# Changing an antibody Fv against 2-deoxyglucose-6-phosphate hydrolase

The target, a Pasteurella 2-deoxyglucose-6-phosphate hydrolase or one domain of it: MLNHVYHAILQEGKPMLGLYELLHFLKARHIKMAVATSSFPKIIQAVFDKLKLWGYFILQCSADDEQFGKPHPAVYLKTIQKLGISSKECLVIEDSVVGLIAAKAANLRTFIVNTHYQNAQFAIADARLPTRLDVIKKLEDD

The starting Fv: VH: EVQLQQSGAELVKPGASVKLSCTASGFNFTLILYHWVKQRPEKGLEWIGRIYPVVGVTKYDPKFQDKATITADTSSNTAYLQLSSLTSEDTAVYYCAGQYGPLIAYWGQGTTLTVSS VL: DIQMTQSPASLSASVGETVTITCRASGNVISYVAWYQQKQGKSPQLLVYNANELADGVPSRFSGSGSGTQYSLKINSLQPEDFGSYYCQHDFSKLLTFGGGTKLEIK

The two are predicted to dock like this:
């Protein structure tokens, strides 16, 4: 059973399509959520305040505390360490190729959510999905 | 605030089918999971299943898999429970319940179904 | 699937008493347990979720506890409005299961 999901895809401070639906589904299924991002902590706080995300995520990890941002796996490795979980208990939801590379380098199961999900640069993902609503379908089918 | 209004009481004959409804108001229908729960007279609560309307995915307790069909219509903010091949064992009050995040906190008033010849 | 065995099936108590209702799960439900109150002729109402968290508006005389396979609902200083039926429920697996219920009656 998947017990932890990372989700940190915010564009221009606006919610991506299906964000809140996915977050509510994950809360309903008792899946703990963390953010692992290359963004600075101040930007994370501003986005979380604007989109009212503080109640959904148990941990926010920034690459600002690491020497290396994505595609380096450091932010994901730090997130797993802070959560005290094994990589096998984790699912990453990413929308970028650099994030996908970082997550796979951390040996994490990773779903790509991107309108261009069929692009060959995403081929190493464990699933490639066009929307966050498709993540819900995928998780219920598993 | 989510409020759930259920359809009225039904009296039906054995072997028929019935479709019960639950209409939500006061919040975004796409963020709520809907559960259906059966309660026979003087008995406890039995979970039938759930639907996540935004994607249409359902899950059923195995003992209701061949009895119940749960659907939803997002344009009318309504969830449905269809019961088929009715018998006297289906005589019960049926509740819809709304789940927001981890909380199954919003309950409809219940619909009484009586299956009688 | 994980079953919930609730006890006692019925309970008589006087106003002001403290009562405890228990649920045993057939497997570890990792504290994803809720408690509901149902007054006669009314819909169930959420009292407790995540084993020990009170729902909004629930009086502090209600408390939940437990872990693993053993869970309890405690009602301190029973009030006249507390009579009715109580149900535990787990939501750990993809299936949701209620306990058999406890009818709490005034002595």
């Amino acid at each position: 059973m998947l017990n932890h999901v990372y989700h940190a895809i915010l564009q221009e401070g606006k919610p991506m399509l299906g964000l809140y639906e996915l977050l509510h589904f994950l809360k309903a299924r008792h899946i703990k959520m963390a953010v692992a991002t290359s963004s600075f902590p101040k930007i994370i706080q501003a986005v979380f305040d604007k989109l009212k995300l503080w109640g959904y995520f148990i941990l926010q990890c920034s690459a600002d505390d690491e020497q290396f941002g994505k595609p380096h796996p450091a932010v994901y490795l730090k997130t797993i360490q802070k959560l005290g979980i094994s990589s096998k208990e984790c699912l990453v939801i990413e929308d970028s190729v650099v994030g996908l590379i970082a997550a796979k380098a951390a040996n994490l199961r990773t779903f790509i959510v991107n309108t261009h999900y069929q692009n060959a640069q995403f081929a190493i993902a464990d699933a490639r999905l066009p929307t966050r609503l498709d993540v819900i379908k995928k998780l219920e089918d598993d | 605030e989510v409020q759930l209004q259920q359809s009225g009481a039904e009296l039906v004959k054995p072997g028929a089918s019935v479709k019960l409804s639950c209409t939500a108001s006061g919040f975004n229908f796409t963020l709520i999971l809907y559960h259906w729960v059966k309660q026979r007279p003087e008995k406890g609560l039995e979970w039938i299943g759930r639907i996540y309307p935004v994607v249409g995915v359902t899950k059923y307790d195995p003992k209701f898999q061949d009895k119940a069909t749960i659907t939803a219509d997002t344009s009318s903010n309504t969830a449905y429970l269809q019961l088929s091949s009715l018998t006297s064992e289906d005589t019960a009050v049926y509740y819809c319940a709304g789940q927001y995040g981890p909380l199954i906190a919003y309950w409809g008033q219940g619909t009484t179904l009586t299956v009688s010849s | 699937d994980i079953q919930m065995t609730q006890s006692p099936a019925s309970l008589s108590a006087s106003v002001g008493e403290t009562v405890t209702i228990t649920c045993r799960a057939s497997g570890n439900v990792i504290s994803y347990v809720a408690w509901y109150q149902q007054k006669q002729g009314k819909s169930p109402q959420l009292l407790v979720y995540n084993a020990n968290e009170l729902a909004d508006g629930v009086p502090s005389r209600f408390s939940g506890s437990g872990s693993g396979t053993q869970y309890s609902l405690k009602i301190n200083s029973l009030q006249p409005e507390d009579f009715g039926s109580y149900y535990c429920q787990h939501d750990f697996s993809k299936l949701l299961t209620f306990g058999g219920g406890t009818k709490l009656e005034i002595k």

The site is mostly helical, spanning target Y20 to R29 and L133 to E140, with H30 and D142 in loops. It mixes greasy side chains (F25, L133, I136) with charged ones (E21, R29, K137, E140). Numbering runs sequentially along each chain, without an antibody scheme. All structures and binding effects here are computed, so they may be mistaken.

## Heavy V57→T

Heavy V57, in CDR-H2, rests against target K137 and E140. With threonine, predicted binding is improved, and this mutant becomes the working design. T57 keeps both contacts and adds a hydrogen bond to E140. Threonine has nearly valine's shape, so it probably offers the carboxylate a hydroxyl without disturbing the fit.

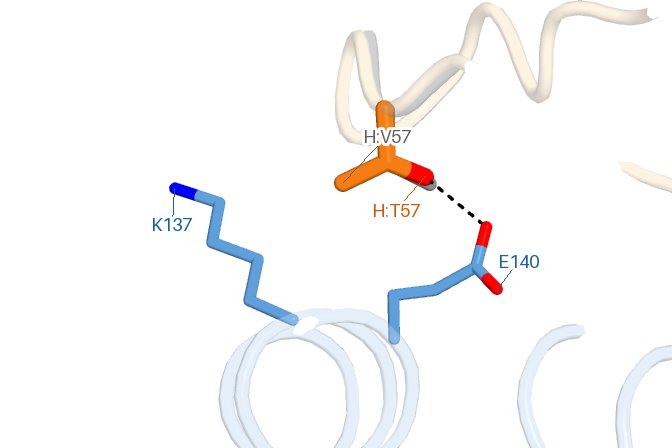
Heavy V57→T beside target K137 and E140, with the old side chain gray, the new one orange and target residues blue. Only one of the repeated predictions is pictured each time, with dashes for its possible hydrogen bonds; the text counts only contacts that most of the models share.

## Heavy L31→H

In CDR-H1, heavy L31 lies across target Y20, E21 and H24. Predicted affinity falls with histidine, so leucine stays. H31 hydrogen-bonds to H24 but leaves Y20, and neighboring heavy T30 loses its hold on E21. A polar ring may fit this surface less well than a hydrocarbon.

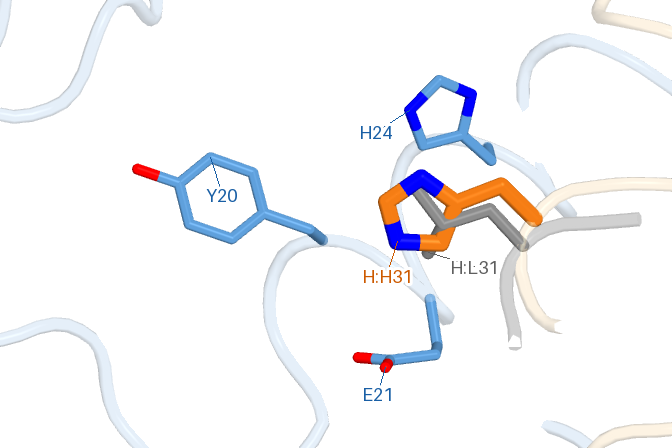
Heavy L31→H with target Y20, E21 and H24.

## Heavy V55→W and light Y32→L

Heavy V55 sits against target L133, I136 and K137, while light Y32 touches target H30. Predicted affinity decreases sharply, and both changes are dropped. The mutant cannot be placed reliably on the target. Tryptophan may be too bulky, or leucine a poor substitute for the ring; the two effects cannot be separated.

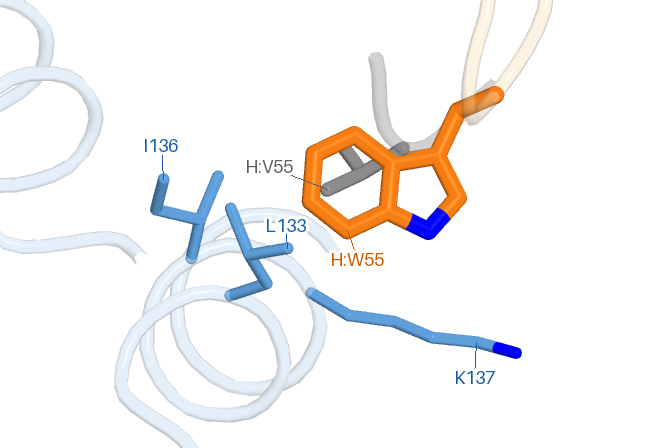
Heavy V55→W with target L133, I136 and K137.

## Heavy T30→N

Heavy T30 touches target E21 and hydrogen-bonds to it. Asparagine leaves predicted binding essentially unchanged and is not adopted. N30 keeps the contact without the hydrogen bond, suggesting that this bond contributes little.

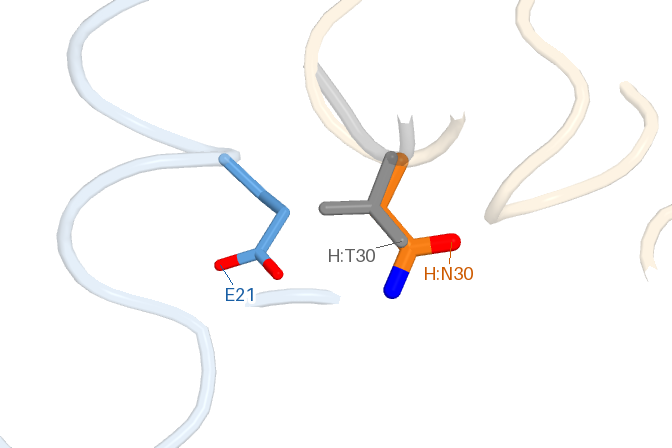
Heavy T30→N next to target E21.

## Heavy L31→V and heavy G101→L

Heavy L31 covers target Y20, E21 and H24, and heavy G101, in CDR-H3, only grazes H24, K27 and A28. Predicted affinity holds about level, so the working design stands. V31 gives up Y20, while L101 reaches target H24, K27 and Y56. A loss and a gain may cancel, or neither may matter much.

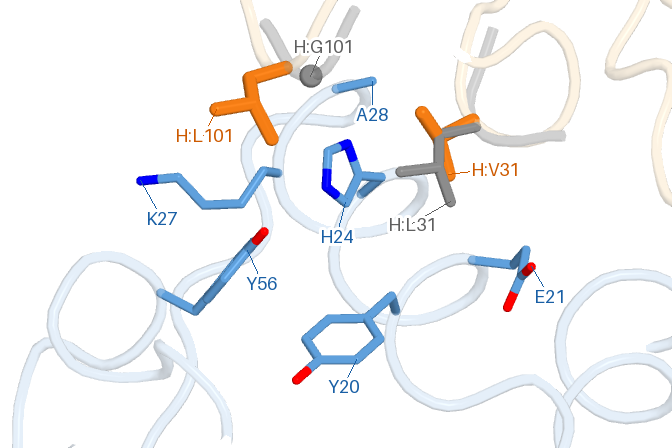
Heavy L31→V and G101→L among target Y20, E21, H24, K27, A28 and Y56.

## Light Y32→R

Light Y32, in CDR-L1, leans on target H30. Predicted binding is reduced with arginine, and tyrosine is retained. R32 still touches H30, and heavy R50 no longer sits near the like-charged target R29, so the contacts do not explain the drop. Perhaps a neutral ring suits this rather basic stretch better.

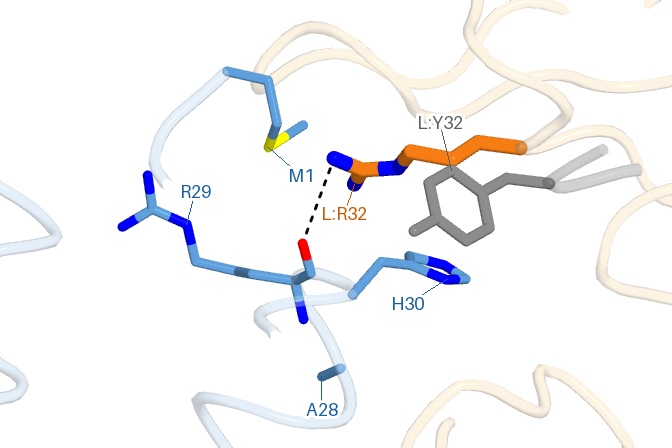
Light Y32→R with target M1, A28, R29 and H30.

## Heavy R50→I and heavy Y52→N

Heavy R50 forms a salt bridge with target E140 while lying close to R29. Heavy Y52 contacts target F25 and I136 and hydrogen-bonds to the E21 backbone. Predicted affinity falls steeply, and the pair is discarded. No dependable binding mode emerges. Removing an aromatic ring from a greasy patch is a plausible cause, but the arginine's loss could also be responsible.

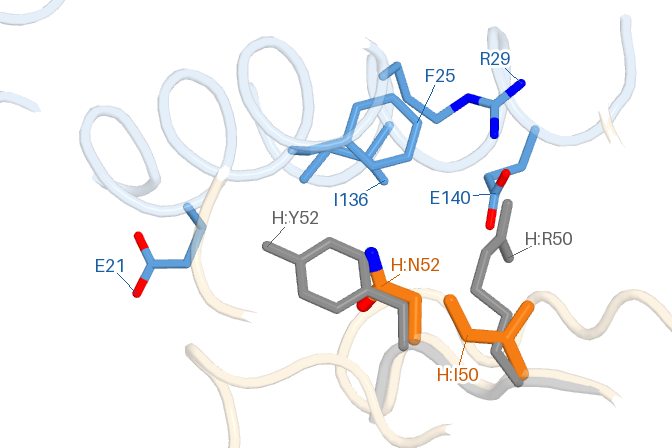
Heavy R50→I and Y52→N, laid onto the earlier design's pose, with target E21, F25, R29, I136 and E140.

## Heavy Y52→F

This change keeps the heavy Y52 ring that meets target F25 and I136 but removes the hydroxyl bonded to the E21 backbone. Predicted affinity rises, and F52 joins the working design. It nestles against E21, F25 and I136. The ring seems to be what counts, and the hydroxyl may have cost more to strip of water than its bond repaid.

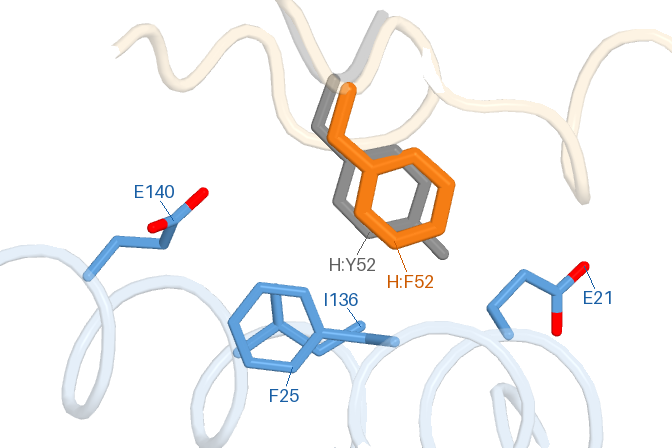
Heavy Y52→F with target E21, F25, I136 and E140.

## Light I30→Y

Light I30 makes no consistent contact with the target. Predicted binding is much the same with tyrosine, so isoleucine remains. Y30 finds no lasting partner either, which likely explains the indifference. Heavy R50 is no longer close to target R29, with no evident benefit.

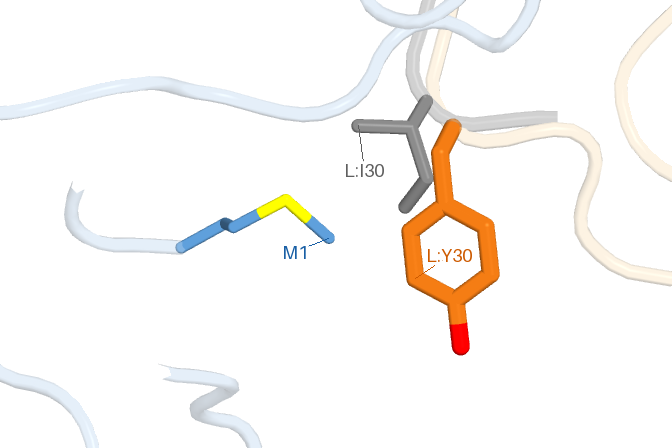
Light I30→Y with target M1.

## Heavy T30→S

Heavy T30, hydrogen-bonded to target E21, now becomes serine. Predicted affinity scarcely moves, and threonine stays. S30 preserves both the bond and the contact. Together with the asparagine result, this suggests a position tolerant of small polar residues.

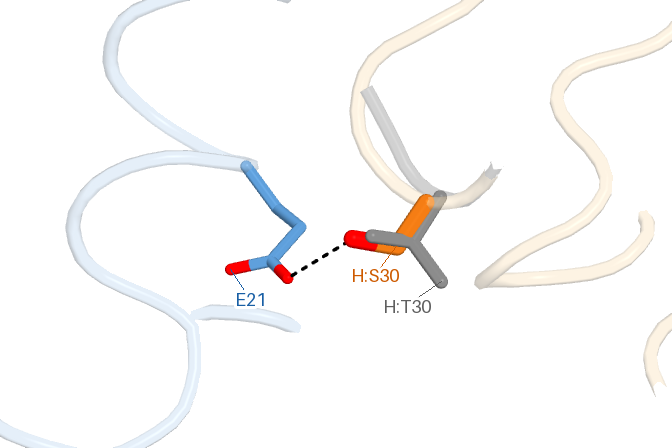
Heavy T30→S beside target E21.

## Heavy L33→H and heavy V54→A

Heavy L33 touches target A28, and heavy V54 lies against target E21 and L133. Predicted affinity increases, and both changes enter the working design. H33 meets F25 and R29 and hydrogen-bonds to R29, while A54 keeps only E21. Target E140 loses its salt bridge with heavy R50 and a backbone hydrogen bond with heavy K59. Histidine's new contacts may outweigh these losses, though the smaller alanine could also let the loop settle.

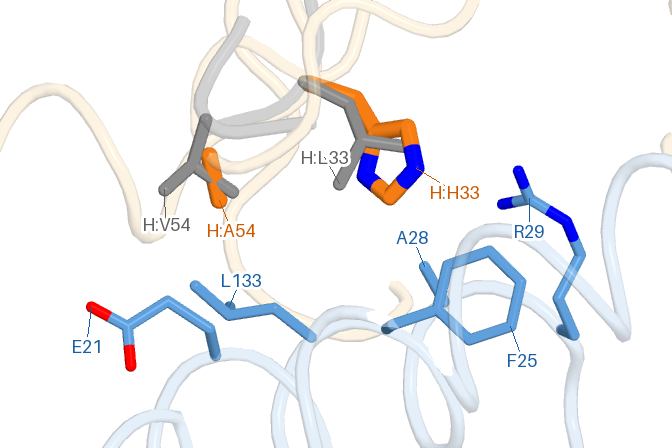
Heavy L33→H and V54→A with target E21, F25, A28, R29 and L133.

## Heavy N28→K

Heavy N28 has no stable partner on the target. With lysine, predicted binding is about unchanged, and the change is left out. K28 does form a salt bridge with target E21, but an ion pair at the rim probably gains little over contact with water.

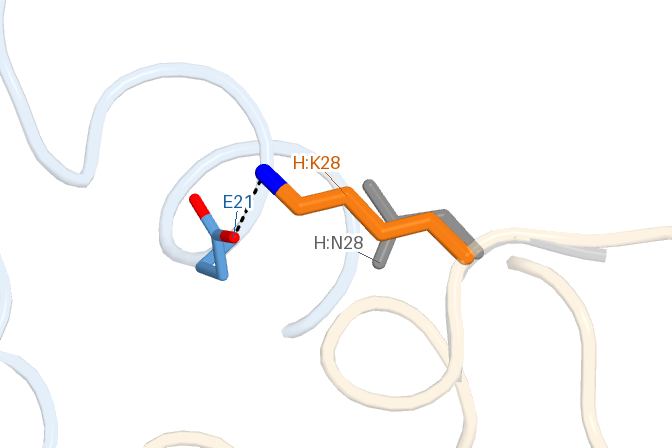
Heavy N28→K with target E21.

## Heavy L31→K

Heavy L31 still spans target Y20, E21 and H24. Predicted binding is greatly reduced by lysine, so leucine is kept. K31 touches Y20 and H24 but loses E21, despite their opposite charges. Since histidine also fares poorly and valine is tolerated alongside L101, this position appears to prefer a nonpolar side chain.

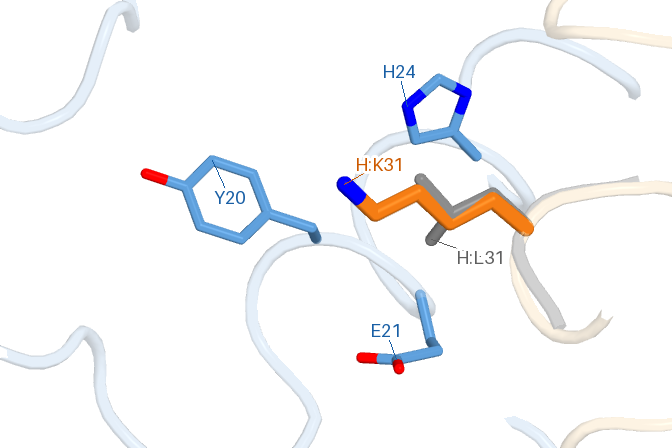
Heavy L31→K against target Y20, E21 and H24.

## Heavy H33→S

Heavy H33 contacts target F25 and hydrogen-bonds to R29. Predicted affinity decreases with serine, and histidine stays. S33 has no persistent target contact, and the return of the heavy R50 and K59 bonds to target E140 does not compensate. This supports a real contribution from histidine, although it does not show how much of the earlier gain belongs to A54.

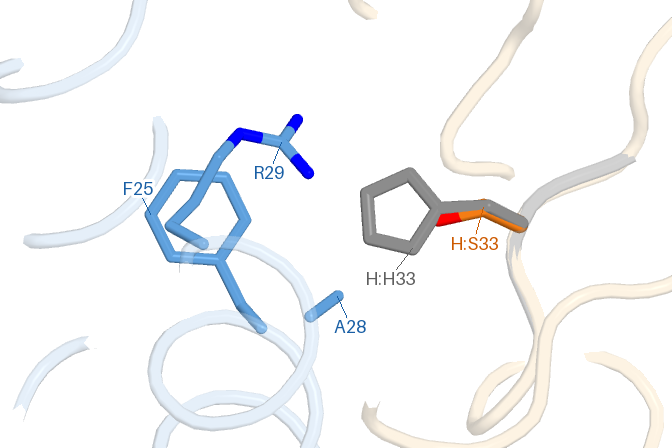
Heavy H33→S with target F25, A28 and R29.

## What this target wants

The best design carries heavy L33→H, Y52→F, V54→A and V57→T: VH: EVQLQQSGAELVKPGASVKLSCTASGFNFTLIHYHWVKQRPEKGLEWIGRIFPAVGTTKYDPKFQDKATITADTSSNTAYLQLSSLTSEDTAVYYCAGQYGPLIAYWGQGTTLTVSS VL: DIQMTQSPASLSASVGETVTITCRASGNVISYVAWYQQKQGKSPQLLVYNANELADGVPSRFSGSGSGTQYSLKINSLQPEDFGSYYCQHDFSKLLTFGGGTKLEIK

Its predicted binding is greatly improved over the start, with moderate confidence in the modelled interface.

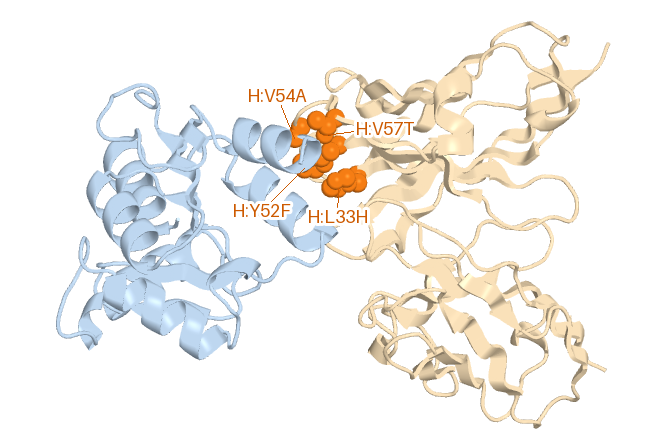
The final complex, with the target pale blue, the binder pale orange and the side chains that differ from the start as orange spheres.

The predictions favor a nonpolar center with a few well-placed polar groups. Heavy 52 wants a plain aromatic ring against target F25 and I136, and heavy 31 an aliphatic side chain across Y20, E21 and H24. Histidine at heavy 33, paired with alanine at 54, suits target F25 and R29, and threonine at heavy 57 gives E140 a hydroxyl. Heavy V55 covers target L133, I136 and K137, and light Y32 meets target H30. Heavy Y100 and P102 and light D91 and K94 also make contacts but remain untested.

The predictions argue against histidine or lysine at heavy 31, serine at heavy 33 and arginine at light 32. The two paired changes that replace heavy V55 with light Y32, and heavy R50 with Y52, are also best avoided. The substitutions tried at heavy 28 and 30 and light 30 offer little, and an added hydrogen bond or salt bridge does not by itself raise predicted affinity.